The target is a bacterial PIN-family protein, the putative toxin component of a toxin-antitoxin system.

Target sequence: MKVILDSNVVMAGFLWPGICTRFFDLANSGQIDCFTSSDLIAEIDDVLHREQHAHHVTRTGLSAKQLVAHYRRFAQLIPARKLTEQICRDADDDAVLACALSAQASLIVTGDKDLRVLHPWRDIHILNPSQALRFIEAQATQK

The site is a largely helical surface where aromatic and aliphatic side chains lie among polar and charged ones. The starting design is a 63-residue minibinder.

Starting sequence: MSFAEEFYRKYKTRDEQQRALWAALLDLMREAYDSSGLGEINYNEEQREKLKTIVELIDKLDQ

Structure prediction before any mutation:
Amino acid sequence: MKVILDSNVVMAGFLWPGICTRFFDLANSGQIDCFTSSDLIAEIDDVLHREQHAHHVTRTGLSAKQLVAHYRRFAQLIPARKLTEQICRDADDDAVLACALSAQASLIVTGDKDLRVLHPWRDIHILNPSQALRFIEAQATQK
Amino acid sequence: MSFAEEFYRKYKTRDEQQRALWAALLDLMREAYDSSGLGEINYNEEQREKLKTIVELIDKLDQ
């Protein structure tokens, strides 16, 4: 299954190990194929460098740069074409949609309500982390 | 046998080693988060030493 993780899901997976961290486990084991783009990597880098998150980044014992490098290790970087029209109020949210289209992803994992209200979008599921894990598990058992 | 010696004995390819180190890093972060009871990662002394070893091994693979 081809999956896109939004930048805040990636950040939460590192800073507060829990449900979001499970997507890293699944990608590392090959149970999902996680994709990213240069725009999404730049957003993840920006989010992890924000001053409001500096304490929690420090608690990991890794720099924001090291965390981004580790994510790039397991997320497949693809060239993502920009959308022909703006869909979301925030252009950074359109980057998630663009990456998902370019990867032919089945799933976007996001807590952002502006993205989730689009669900389903062009045969792409847009689910929060809990819903996404249940969806992935349900698809695995149908094989 | 040290952690590094056991690690290289068990995992032979670069891909296996990377996956194993990444899994070990995630497990350590999760352990330190769960055991802290504070809603944040907090390594004890033993966990901090293990973190240093894992990061050093990851850095060697990236060379």
């Amino acid at each position: 299954m081809k999956v896109i993780l939004d930048s805040n899901v990636v950040m939460a997976g590192f800073l507060w190990p829990g449900i979001c961290t499970r997507f890293f486990d699944l990608a590392n084991s090959g149970q999902i194929d996680c994709f990213t783009s240069s725009d999404l990597i730049a957003e993840i880098d920006d989010v992890l460098h924000r001053e409001q998150h500096a304490h929690h980044v420090t608690r990991t014992g890794l720099s924001a740069k090291q965390l981004v490098a580790h994510y790039r290790r397991f997320a497949q970087l693809i060239p993502a074409r920009k959308l022909t029209e703006q869909i979301c109020r925030d252009a950074d949210d359109d980057a998630v949609l663009a990456c998902a289209l370019s990867a032919q992803a089945s799933l976007i994992v996001t807590g952002d309500k502006d993205l989730r209200v689009l669900h389903p979008w062009r045969d792409i599921h847009i689910l929060n982390p809990s819903q996404a894990l249940r969806f992935i598990e349900a698809q695995a058992t149908q094989k | 046998m040290s952690f590094a010696e056991e690690f290289y004995r068990k995992y032979k390819t670069r891909d296996e080693q990377q996956r194993a180190l990444w899994a070990a890093l995630l497990d350590l972060m999760r352990e330190a988060y769960d055991s802290s009871g504070l809603g944040e990662i907090n390594y004890n002394e033993e966990q901090r030493e293990k973190l240093k070893t894992i990061v050093e091994l990851i850095d060697k693979l990236d060379q």

Binder helix 2 lies across target F14, W16, P17, F24, N28, H70 and F74, and binder R30 forms a salt bridge with target D25. The loop that follows meets target H55, R59 and T60, and helix 3 reaches target G61 and H70. All structures and binding outcomes here are computed, and none is measured. Every replacement is made in the binder, on the running best, which is initially the starting design.

Round 1 makes I58->M in helix 3, where the isoleucine rests against target H70. The predicted affinity of the variant, set against the running best, comes out even. Methionine meets the same histidine, so either nonpolar side chain seems to serve. I58 stays.

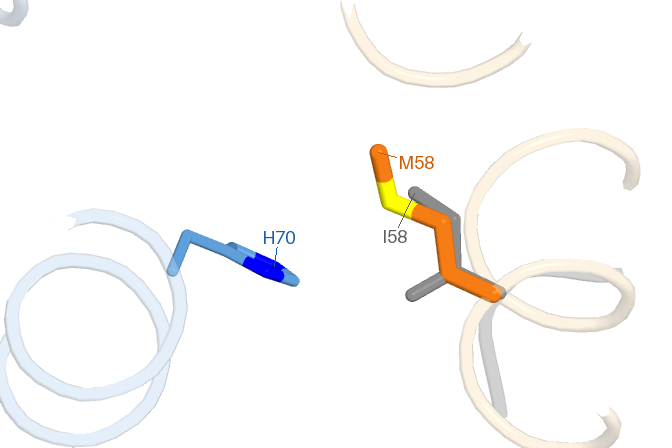
I58->M beside target H70, with the old side chain in gray, the new one in orange and the target in blue. Dashes in these pictures mark polar contacts in a single prediction; the text counts only contacts that most of the models share.

Round 2 combines A23->N + I41->Y + L51->S. A23 grazes target N28, and L51 lies against target G61. In the loop, I41 contacts target P17, R59 and T60, and its backbone hydrogen-bonds to that arginine. With these replacements, binding is expected to be far poorer, and they are dropped. The variant has no reliable modelled placement, so the loss cannot be traced to any one change.

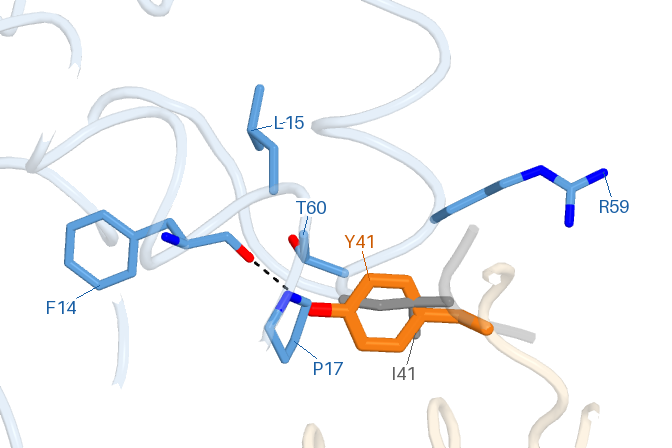
I41->Y with target F14, L15, P17, R59 and T60.

Round 3 tests R19->Y + N42->K + Y43->S. All three original residues make hydrogen bonds: R19 with target N28, N42 with target R59, and Y43 with the backbone of target T60. The predicted effect is to weaken binding greatly, and the set is discarded. No dependable binding mode emerges. Disturbing several polar anchors at once may be responsible.

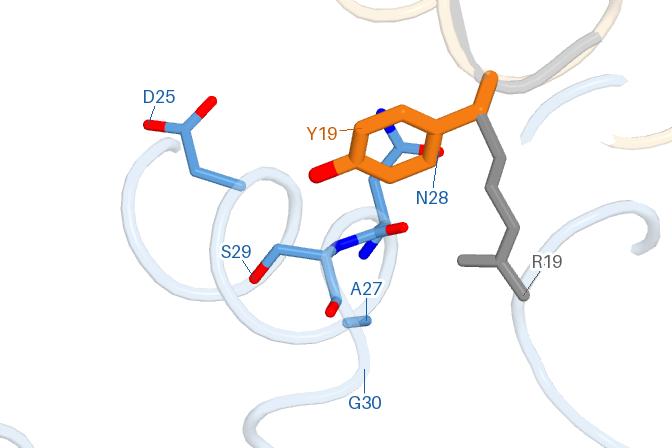
R19->Y, laid onto the earlier design's pose, near target D25, A27, N28, S29 and G30.

Round 4 introduces L38->K at a loop position with no persistent target contact. Predicted binding holds steady, and L38 stays. The lysine does not engage the target either, which probably explains the tolerance. Binder Q18 loses its hydrogen bond to target R73 at no evident cost.

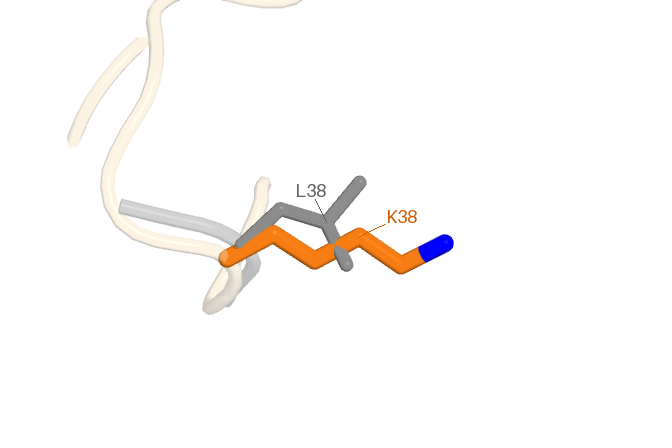
L38->K, with no target residue close enough to draw.

Round 5 makes W22->N in helix 2, where the tryptophan lies against target F14, N28, H70 and F74. The variant's computed affinity comes out ahead, and it becomes the running best. N22 still touches target N28 and H70 and adds a hydrogen bond to the former. Elsewhere, binder Q18 loses its hydrogen bond to target R73, and binder I58 leaves target H70. A small amide may suit this partly polar spot better than a bulky indole, even at the price of aromatic contacts.

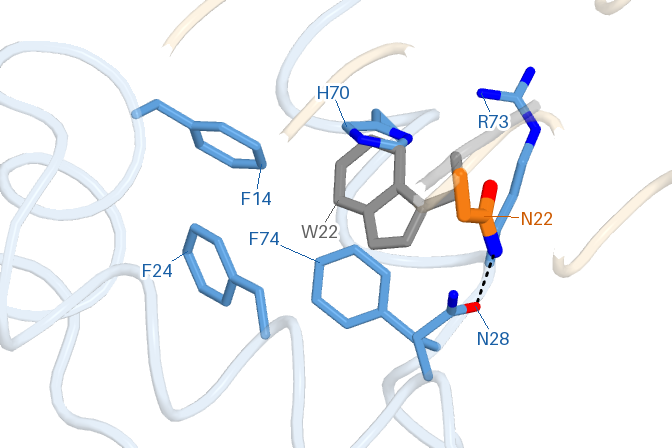
W22->N among target F14, F24, N28, H70, R73 and F74.

Round 6 applies R19->T + L25->A + Y43->I. R19 contacts target N28, L25 sits against target L62 and H70, and Y43 both touches and hydrogen-bonds to target T60. Binding is predicted to be much poorer, and none of the replacements is kept. The binder cannot be placed with confidence. All three side chains shrink, so lost packing is a plausible cause, though their shares are unknown.

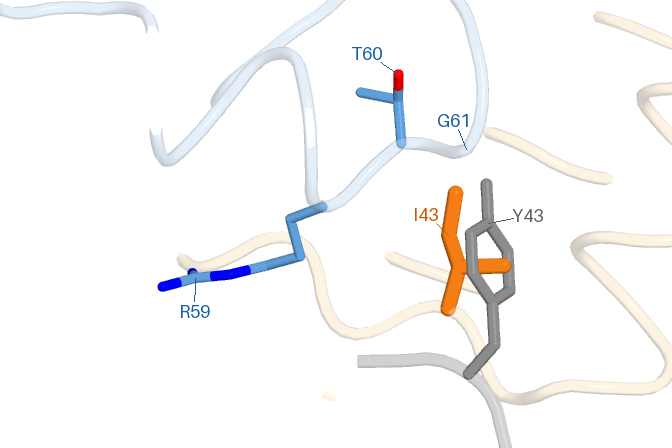
Y43->I beside target R59, T60 and G61.

Round 7 tests Y33->F in helix 2, whose ring lies on target W16 and P17. The replacement leaves modelled binding essentially as it is, and Y33 stays. Phenylalanine keeps both contacts, suggesting that the hydroxyl contributes little.

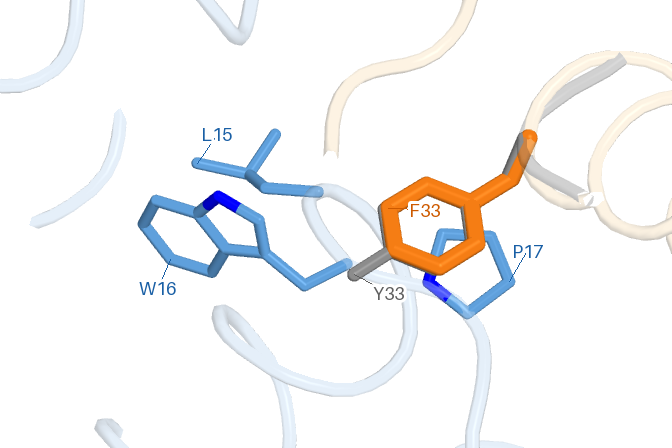
Y33->F with target L15, W16 and P17.

Round 8 introduces S35->E at a helix 2 position that makes no lasting contact with the target. Computed binding holds steady, and S35 stays. The glutamate also finds no partner, so its charge probably has little bearing on the interface.

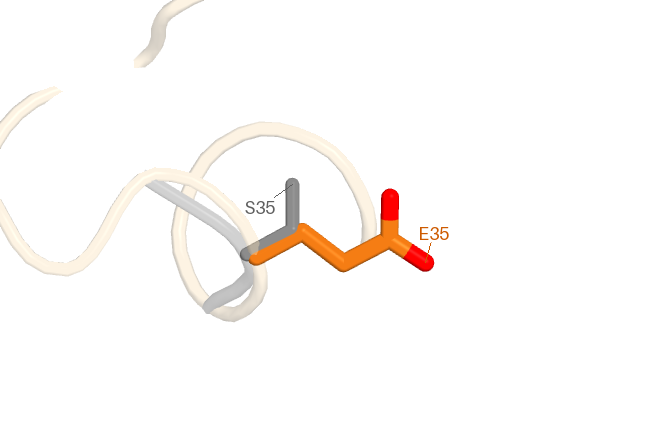
S35->E, with no target residue near enough to be shown.

Round 9 makes E40->W in the loop, where the glutamate hydrogen-bonds to target H55. Predicted affinity comes out level with the running best, and E40 stays. Tryptophan gives up that bond and leans on target R59, and one interaction may roughly offset the other.

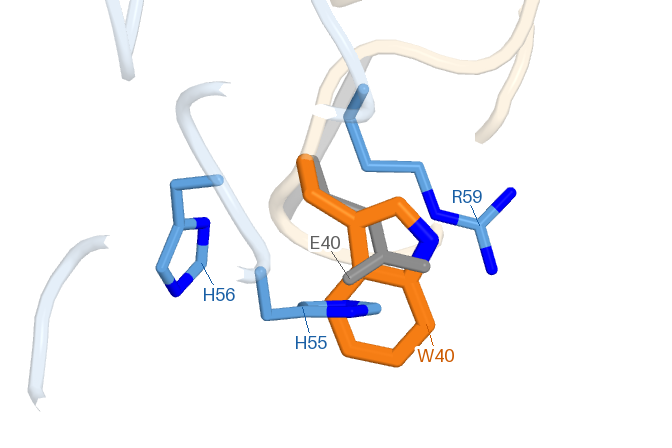
E40->W near target H55, H56 and R59.

Round 10 tests I41->Q, replacing the loop side chain nestled against target P17, R59 and T60. Binding is expected to be poorer, and I41 stays. Glutamine keeps those contacts and the backbone bond to target R59, and it adds a hydrogen bond to the backbone of target F14. Binder N22 and L26 gain contact with target F74, while binder Q18 leaves target R73. The contacts do not explain the decline, although partly burying a polar amide may cost more than its new bond repays.

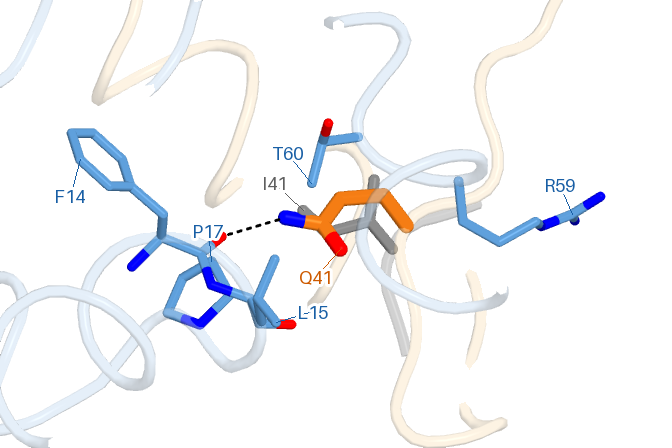
I41->Q among target F14, L15, P17, R59 and T60.

Round 11 combines R19->D + M29->A + L51->E. R19 meets target N28, M29 rests on target F14 and T60, and L51 touches target G61. The combination sharply weakens predicted binding and is dropped. No trustworthy arrangement of the complex is found. Removing nonpolar bulk and adding acidic groups at the interface could both contribute, but the round does not separate them.

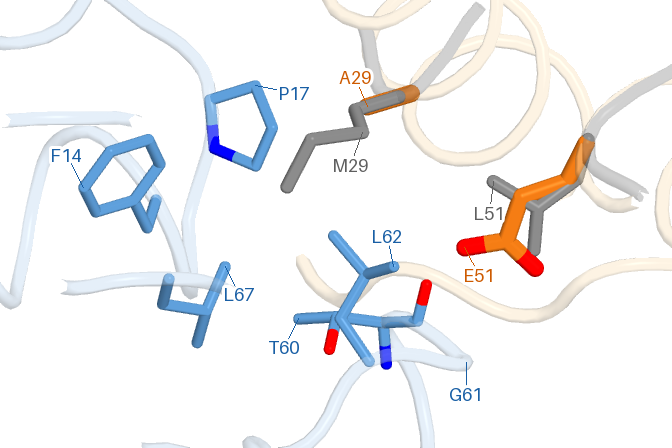
M29->A + L51->E, laid onto the earlier design's pose, with target F14, P17, T60, G61, L62 and L67.

Round 12 introduces L25->K in helix 2, where the leucine contacts target L62 and H70. Modelled binding declines steeply, and L25 stays. This replacement alone leaves the binder without a well-defined position on the target. The likely reason is that a charged amine is costly to bury where leucine supplies nonpolar packing.

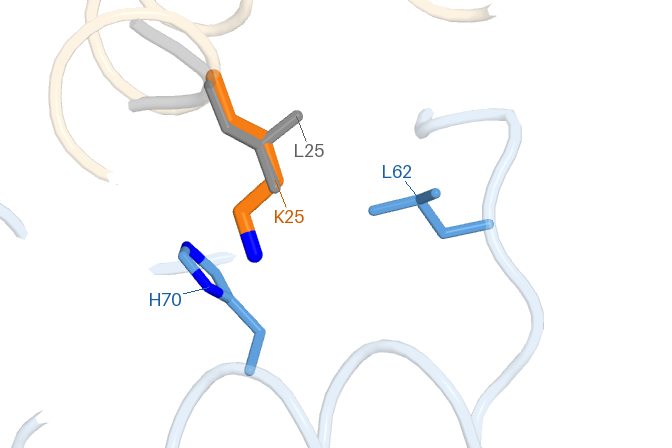
L25->K, laid onto the earlier design's pose, beside target L62 and H70.

Round 13 applies N22->T + N42->D + V55->L. N22 hydrogen-bonds to target N28 and touches target H70, N42 hydrogen-bonds to target R59, and V55 only brushes target L62 and Q66. Computed affinity comes out even, so the running best is unchanged. T22 loses the hydrogen bond but contacts target N28, H70 and F74. D42 forms a salt bridge with target R59, and L55 settles against target L62. Meanwhile, binder L51 leaves target G61, and binder D27 nears the like-charged target D25. The gains and losses may cancel.

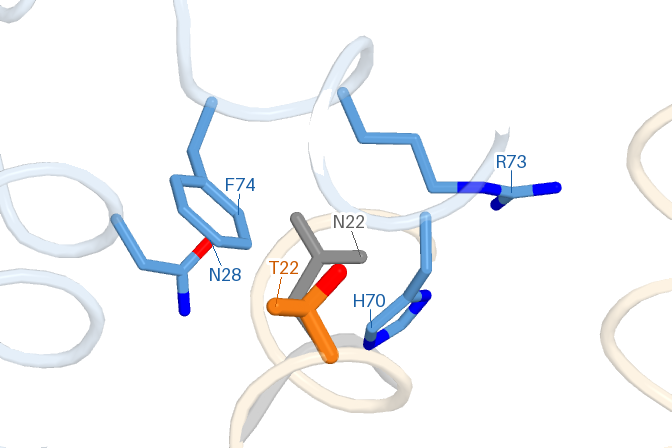
N22->T with target N28, H70, R73 and F74.

Round 14 makes M29->L in helix 2, where the methionine reaches target F14 and T60. Binding is predicted to be comparable, and M29 stays. Leucine keeps only the threonine contact, so a shorter nonpolar side chain appears adequate here.

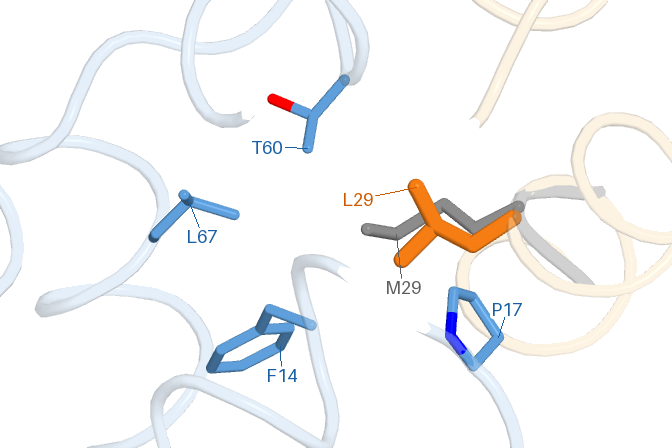
M29->L near target F14, P17, T60 and L67.

Round 15 tests I41->P at the loop's contact with target P17, R59 and T60. The replacement weakens computed binding severely and is discarded. Proline retains the backbone hydrogen bond and packing with target R59 but loses target P17 and T60. New contacts from binder N22 and L26 to target F74 do not compensate. Proline probably fills too little of the space, and its ring may also constrain the loop.

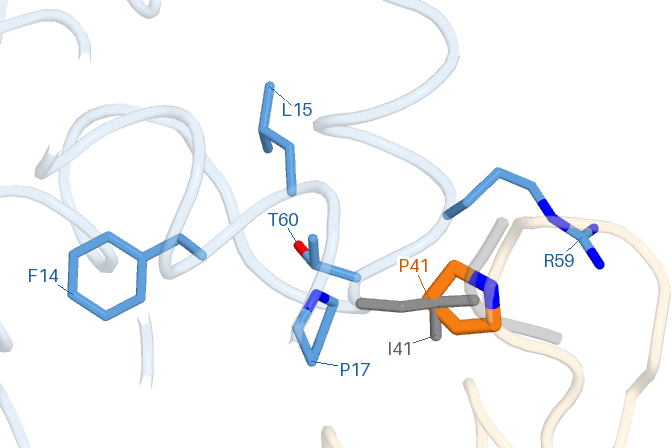
I41->P among target F14, L15, P17, R59 and T60.

Round 16 introduces L51->K + I58->L + D62->E along helix 3. L51 touches target G61, I58 now only skims target R73, and D62 forms a salt bridge with that arginine. Predicted binding improves, and the variant becomes the running best. K51 keeps the contact with target G61 and hydrogen-bonds to its backbone, L58 lies against target R73, and E62 preserves the salt bridge. Helix 2 contacts also shift: N22 trades target H70 for target R73 and F74, L26 gains target F14, Q18 leaves target R73, and L25 leaves target L62. The added hydrogen bond and closer packing could each help, but no single replacement can be credited.

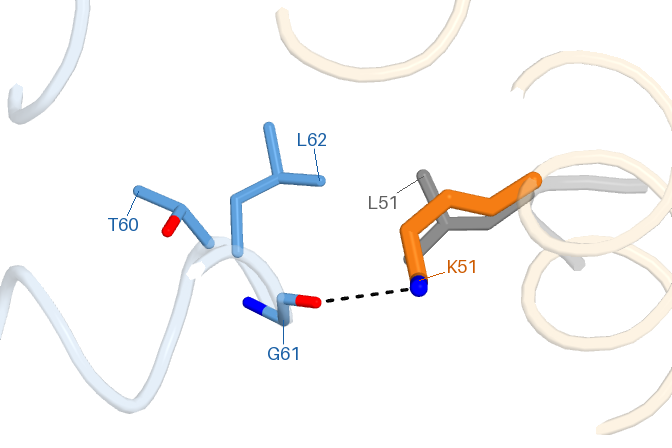
L51->K beside target T60, G61 and L62.

Round 17 combines L26->P + N42->F + Y43->F. L26 sits among target F14, F24 and F74, N42 now has only marginal contact with target R59, and Y43 hydrogen-bonds to the backbone of target T60. Binding is expected to be far poorer, and the set is dropped. P26 touches target H70 in place of the phenylalanines, F42 rests on target R59, and F43 meets target T60 without the hydrogen bond. Binder K51 also loses its bond to target G61, and binder M29 and E40 lose packing with target L62 and R59, respectively. Proline may distort helix 2, though the missing tyrosine hydroxyl could matter too.

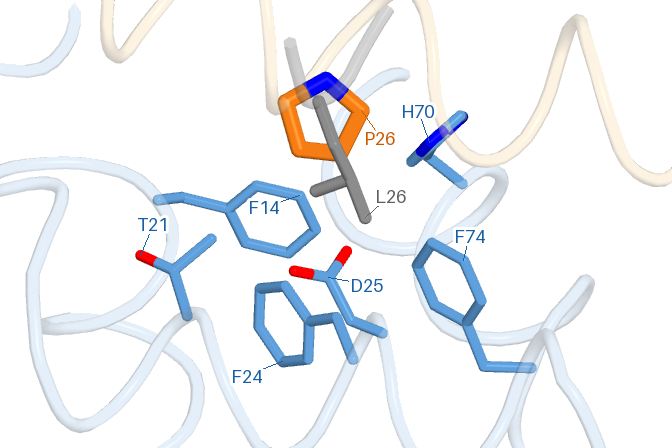
L26->P with target F14, T21, F24, D25, H70 and F74.

Round 18 makes R19->K in helix 2, where the arginine lies against target N28 and bonds to it through the binder backbone. The replacement leaves predicted binding about as it is, and R19 stays. Lysine keeps the backbone bond without the packing, and binder E40 loses its packing and salt bridge with target R59. The tolerance may reflect a hydrogen bond that needs no particular side chain.

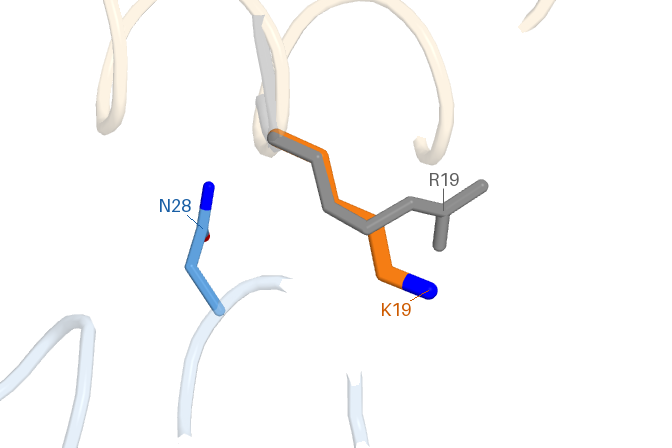
R19->K beside target N28.

The best design overall carries W22->N + L51->K + I58->L + D62->E, from rounds 5 and 16. It is predicted to bind far better than the starting design, and its interface is modelled with confidence.

Final sequence: MSFAEEFYRKYKTRDEQQRALNAALLDLMREAYDSSGLGEINYNEEQREKKKTIVELLDKLEQ

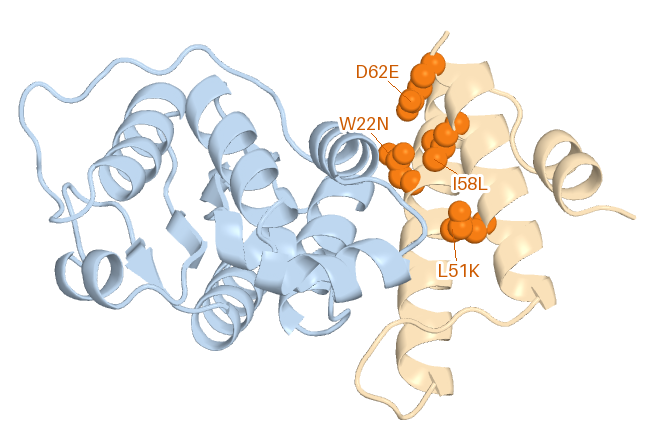
The whole final complex, with the target in pale blue, the binder in pale orange and the side chains that differ from the start as orange spheres.

Against this target, the predictions favor a nonpolar center. Binder L25 lies on target H70, L26 on target F14, F24 and F74, M29 on target F14, T60 and L62, and I41 on target P17, R59 and T60. Single replacements make the clearest case for leucine at binder position 25 and isoleucine at 41. Position 29 also accepts leucine, and position 33 takes tyrosine or phenylalanine against target W16 and P17. At position 22, asparagine bonded to target N28 is preferred to tryptophan.

Around that center, the favored design has polar anchors. Binder R19 bonds to target N28, and binder Y43 and K51 bond to the backbone of target T60 and G61. Binder R30 pairs with target D25, while L58 and E62 meet target R73. Their individual contributions remain uncertain, and binder positions 35, 38 and 40 tolerate the changes tried. The predictions argue against lysine at binder position 25 and glutamine or proline at 41. From combined replacements only, they also caution against proline within helix 2, replacing binder Y43, and removing several anchors at once.